# Nanobody substitutions against ribosome-binding factor A

## The target surface

The starting nanobody covered a largely hydrophobic face of the C-terminal helix of ribosome-binding factor A from Clostridium perfringens, along with part of the neighbouring sheet. All structures and binding outcomes described here were computed predictions, and none was measured.

Target sequence: MANFRGKRINEEVRKEVSDIIRNQIKDPRLTAMVSVTQVEVTKDLRYAKVFVSLFAKNDEEKEESLKALKSSAGFIRREVGNRVKLRSTPEILFEEDNSIDNAMYIESLLNKIKEK

Starting binder: AVQLQASGGGFVQPGGSLRLSCAASGFTDRISLTGWFRQAPGKEREFVSAISMFGESTYYADSVKGRFTISRDNSKNTVYLQMNSLRAEDTATYYCARIDLFVDGDGMIEIVEVVWGQGTQVTVSS

Numbering runs sequentially along each chain, without an antibody scheme. Each design was made from the incumbent, the best binder so far, and compared with it.

## CDR3 and CDR2 beside the helix

For predicted binding, M to V at position 108 was inconsequential. Both side chains in this CDR3 position only grazed target Y105, so there was probably little to lose. The starting binder remained the incumbent.

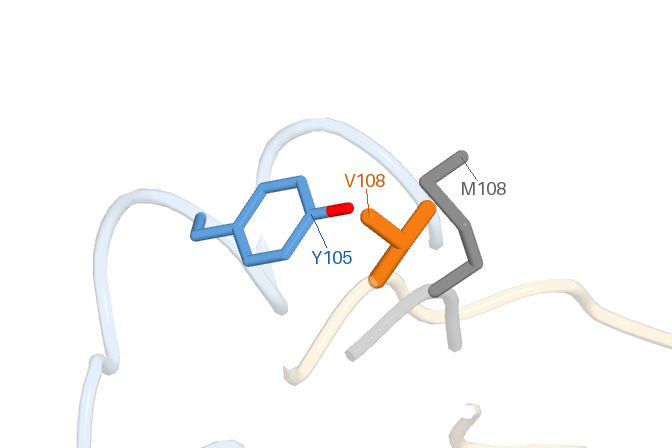
M to V at binder position 108 beside target Y105, with the old side chain gray, the new one orange and target residues blue. The close-ups each come from a single predicted structure, whose polar contacts are dashed; the discussion ignores those that don't recur across predictions.

Y to P at position 59, with G to A at position 105, probably cost affinity in the model. Binder Y59, in CDR2, had lain against target A103, I106, E107 and L110 and hydrogen-bonded to the backbone of target I100, while binder G105 had only brushed target Q38 and E40. The variant could not be placed reliably. Proline lacks the aromatic ring and hydroxyl, a plausible cause, although the two substitutions were not separated.

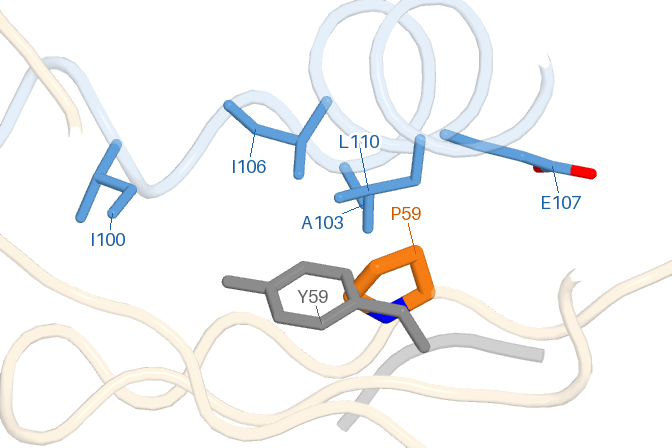
Y to P at binder position 59, with target I100, A103, I106, E107 and L110.

The design with V to L at position 103 was expected to bind about as well as the incumbent, and was not kept. Leucine, like valine, skimmed target T37, Q38, D97 and S99. A new hydrogen bond between binder S57 and target D101 brought no evident benefit.

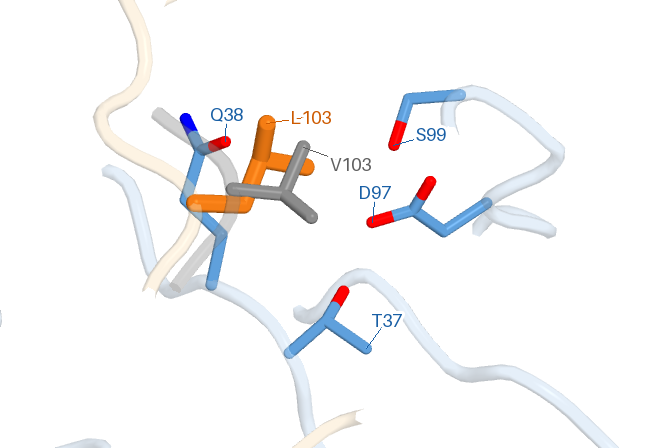
V to L at binder position 103, with target T37, Q38, D97 and S99.

D to L at position 104 registered as essentially no change in computed binding. A faint contact with target Q38 became one with T37, the pose shifted, and binder I109 came against target I100. Neither side chain at 104 engaged the target much, which may be why the charge mattered little. The incumbent stayed.

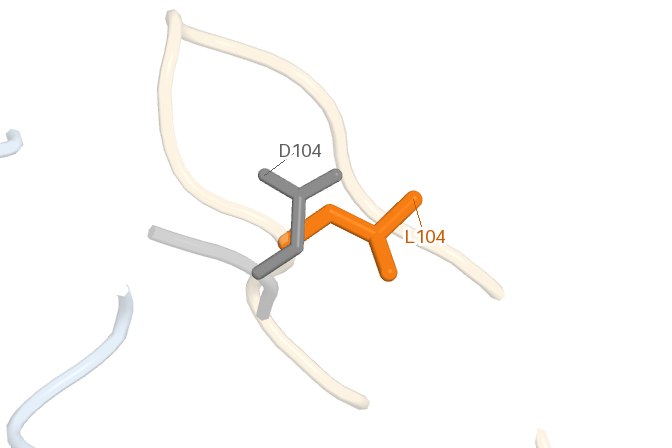
D to L at binder position 104, with the old binder laid onto the new pose.

The design combining S to G at position 57 with Y to E at position 59 was dropped for weaker predicted binding. Binder S57 had scarcely reached target I100 and D101, whereas Y59 had rested along the helix. No dependable pose emerged. Glutamate might be repelled by target E107, and glycine might loosen CDR2, but their effects could not be told apart.

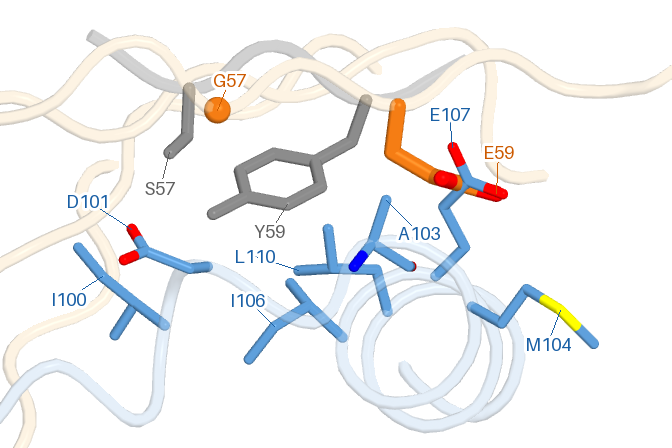
S to G at binder position 57 and Y to E at position 59, laid onto the earlier pose, with target residues including I100, D101, I106 and E107.

## The loops across the sheet and helix

I to P at position 31 made little difference to predicted binding and was not carried forward. The CDR1 isoleucine had leaned on target T37 and I100, while proline met target M33 and F55. One set of packing contacts apparently made up for the other.

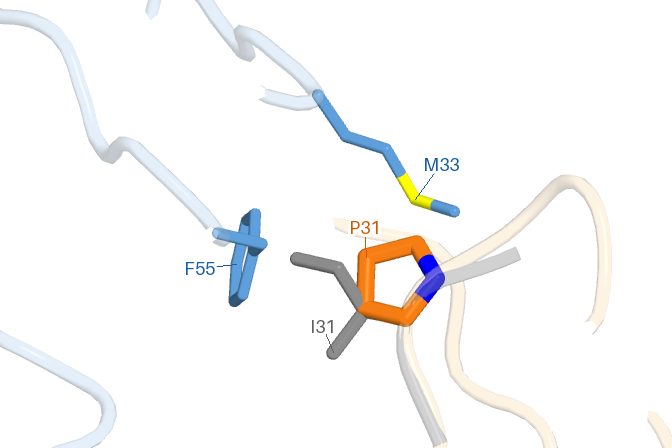
I to P at binder position 31, with target M33 and F55 and the old binder laid onto the new pose.

Y to K at position 59, with G to T at position 105, read as a likely loss in modelled affinity. The binder's placement became uncertain. Lysine could in principle pair with target E107, but a flexible chain is a poor replacement for a ring lying against target I106 and L110. Threonine may also have restricted the CDR3 backbone.

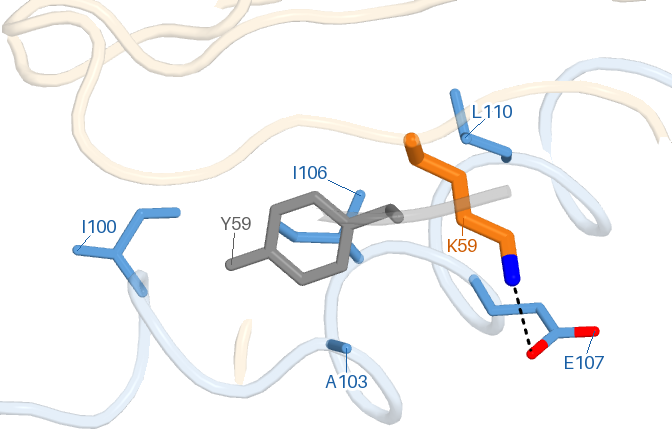
Y to K at binder position 59, with target I100, A103, I106, E107 and L110.

The design with F to M at position 54 and I to V at position 109 was predicted to bind much as the incumbent did. Binder F54 had covered target M33 and F55. Binder I109 had nestled among target S99, Y105, I106 and L109, with a backbone hydrogen bond to Y105. Both replacements were hydrophobic, but without a trustworthy pose it was unclear whether those contacts survived. Neither was kept.

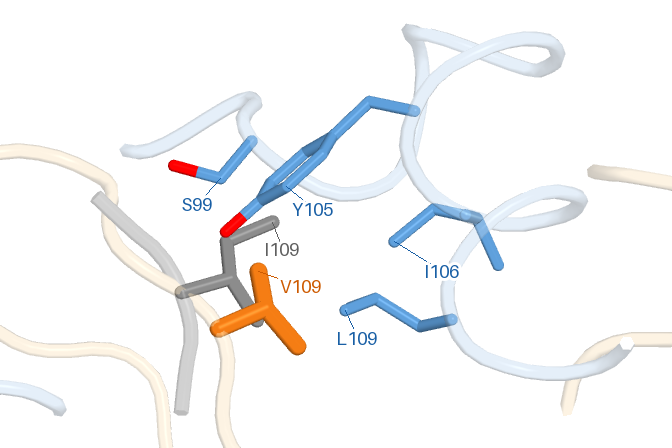
I to V at binder position 109, with target S99, Y105, I106 and L109.

M to E at position 53, together with G to L at position 107, was a predicted improvement and gave a new incumbent. Binder M53 had made no steady contact, and glutamate just reached target S35. Binder G107 had brushed target S99 and Y105, whereas leucine settled against target F51.

Elsewhere, binder S57 gained a hydrogen bond to target D101, binder V103 gained a backbone hydrogen bond to target Q38, and binder M108 replaced I109 in packing against target Y105. Added hydrophobic burial could explain the gain, but neither substitution was tested alone.

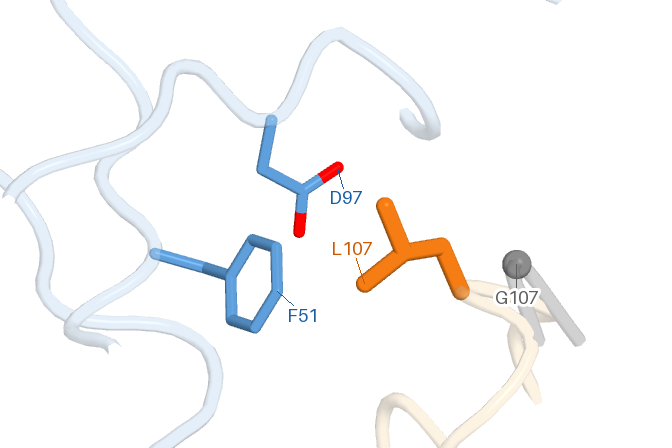
G to L at binder position 107, with target F51 and D97.

## The sheet edge and the helix face

The design with Q in place of V at position 103 was dropped, its predicted binding far worse. In the new incumbent, valine had rested on target T37 and made the backbone hydrogen bond to Q38. Glutamine yielded no reliable pose. Since leucine had been tolerated, albeit in the starting binder, polarity seemed a likelier problem than size.

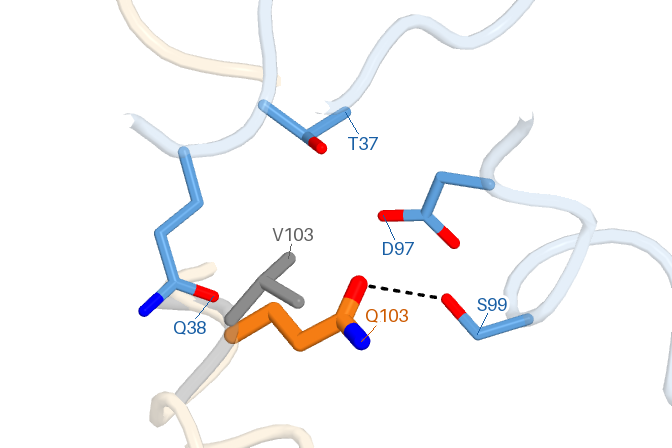
V to Q at binder position 103, with target T37, Q38, D97 and S99.

For computed binding, D to S at position 104 with I to V at position 111 was harmful. Serine, like aspartate, hardly engaged target Q38. Binder I111 had spanned target L109, L110 and I113, but valine reached only I113. Packing against target Y105 also passed from binder M108 back to I109. Thinner coverage of the helix was a plausible cause, though serine could have contributed.

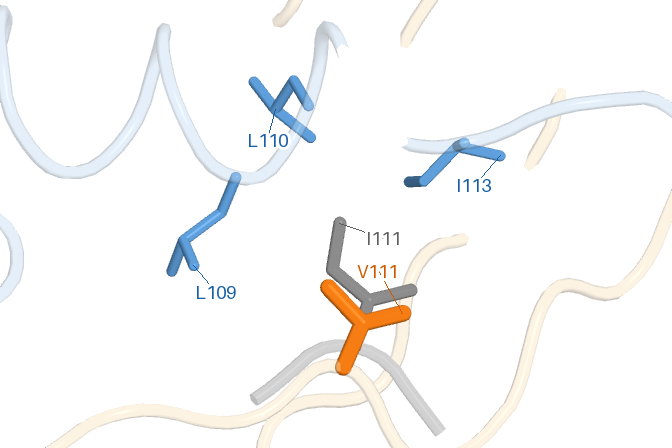
I to V at binder position 111, with target L109, L110 and I113.

Y to H at position 59 read as a large loss in predicted affinity, and the variant could not be positioned with confidence. This design changed the tyrosine alone. Histidine is smaller and more polar, and presumably could neither cover target A103, I106, E107 and L110 as well nor reach the backbone of target I100. That inference also fit the paired designs carrying proline, glutamate or lysine here.

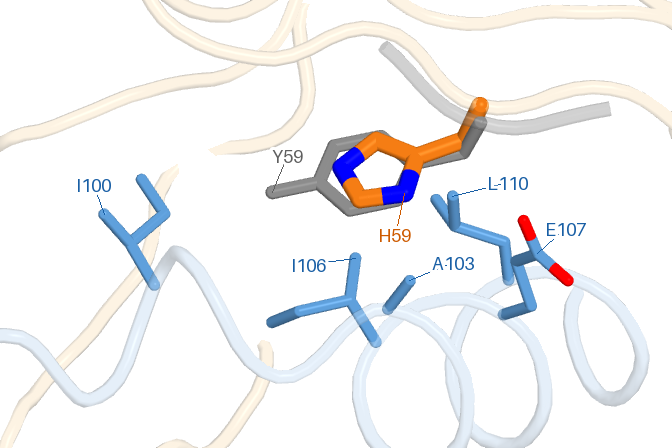
Y to H at binder position 59, with target I100, A103, I106, E107 and L110.

## The middle of CDR3

The design with F to G at position 102 was predicted to bind far more tightly than the incumbent, and replaced it. Phenylalanine had only grazed target Q38, and glycine was just as marginal against target M33. However, the pose shifted. Binder I31 came against target M33, F55 and A56, while binder F54 left target M33 and F55, and binder E56 left target F55. The contacts at 102 did not explain the gain; removing a bulky ring and freeing the backbone may have let the loops seat better.

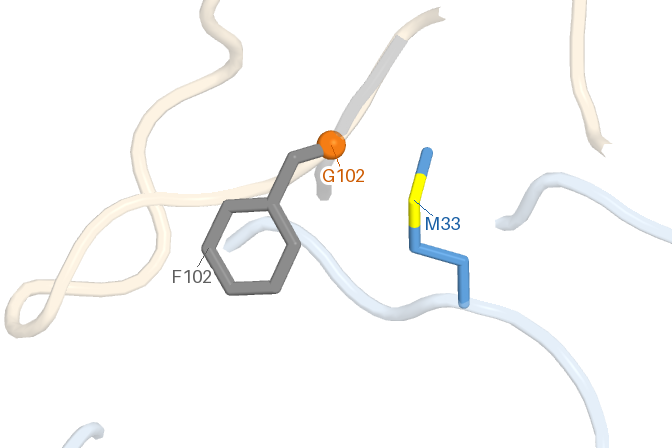
F to G at binder position 102, with target M33 and the old binder laid onto the new pose.

D to S at position 106, with M to N at position 108, was a regression in modelled binding. Serine kept the backbone hydrogen bonds to target R14 and S18 but lost aspartate's salt bridge to R14. Asparagine exchanged methionine's packing against target Y105 for a hydrogen bond to R14. Either loss may have mattered, and relief of a like-charge approach between binder D62 and target E107 evidently did not compensate.

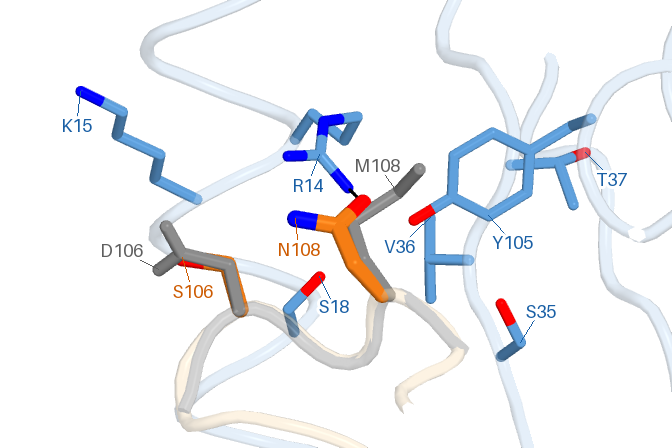
D to S at binder position 106 and M to N at position 108, with target residues including R14, K15, S18 and Y105.

The design with D to Y at position 106 was a keeper, predicted to bind better, and became the incumbent. Tyrosine also gave up the salt bridge and retained the backbone hydrogen bonds to target R14 and S18, but it added packing against target K15. A ring lying along lysine's aliphatic chain may have been worth more than the charge pair.

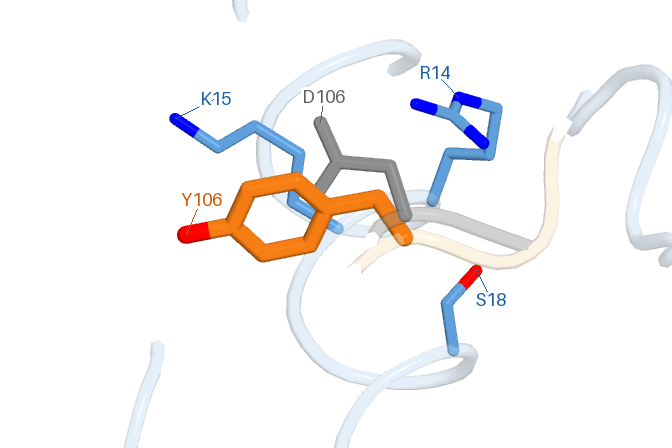
D to Y at binder position 106, with target R14, K15 and S18.

L to D at position 101 was very harmful to predicted binding. Leucine had made only glancing contact with target M33 and F55, and aspartate gave no credible pose. Such light contact did not explain so large a loss. A charge near that hydrophobic patch, or a disturbed CDR3 conformation, might have been responsible.

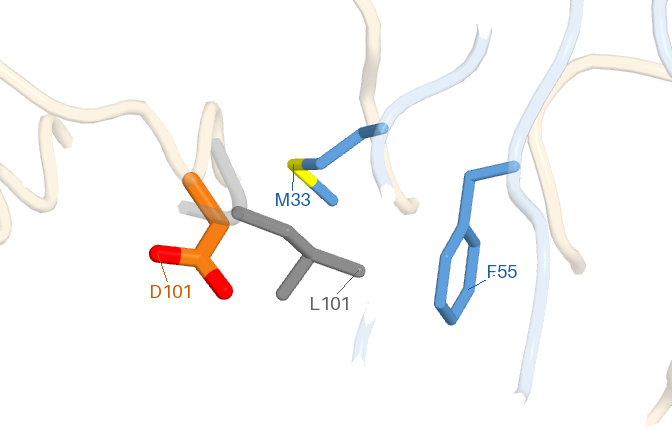
L to D at binder position 101, laid onto the earlier pose, with target M33 and F55.

## The whole interface

The best design carried M to E at position 53, F to G at position 102, D to Y at position 106 and G to L at position 107. It was predicted to bind far better than the starting binder, with a confidently modelled interface.

Final binder: AVQLQASGGGFVQPGGSLRLSCAASGFTDRISLTGWFRQAPGKEREFVSAISEFGESTYYADSVKGRFTISRDNSKNTVYLQMNSLRAEDTATYYCARIDLGVDGYLMIEIVEVVWGQGTQVTVSS

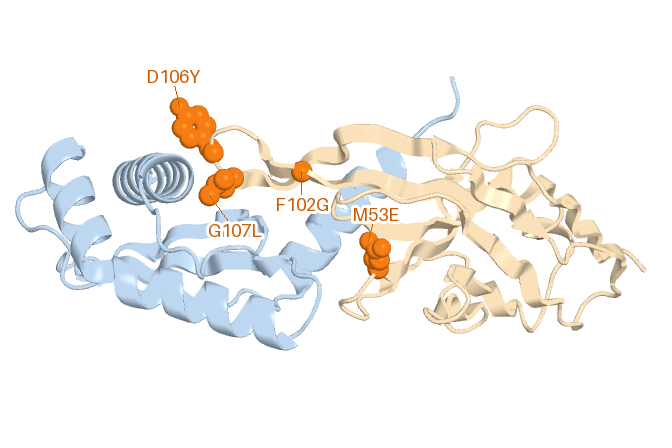
The final complex, with the target pale blue, the binder pale orange and side chains that differ from the start as orange spheres.

The predictions favored broad hydrophobic coverage of the target's C-terminal helix. Binder Y59 lay along target A103, I106, E107 and L110, while binder L33, F37, F47, I99, I111, V114 and W116 together covered target L109, L110 and I113. At the edge, binder E44 and R45 formed salt bridges with target K114 and E115, respectively, although no substitution tested them.

On the sheet and the target's N-terminal helix, the favored side chains were also mostly nonpolar. Binder I31 met target M33 and F55, and binder V103 met target M33 and S35. Binder L107 ended up among target S18, I21, R22, S35 and V36, pairing backbone to backbone with V36. Binder M108 lay against target R14 and Y105, and binder I109 bridged target S35, F55 and L109.

Overall, the predictions favored a binder with tyrosine at 59, glycine at 102, an aromatic ring at 106 and hydrophobic side chains at 101, 103, 107, 108 and 111, with the evidence for the last three coming from paired substitutions. They argued most strongly against replacing binder Y59, making position 103 polar or putting a negative charge at 101.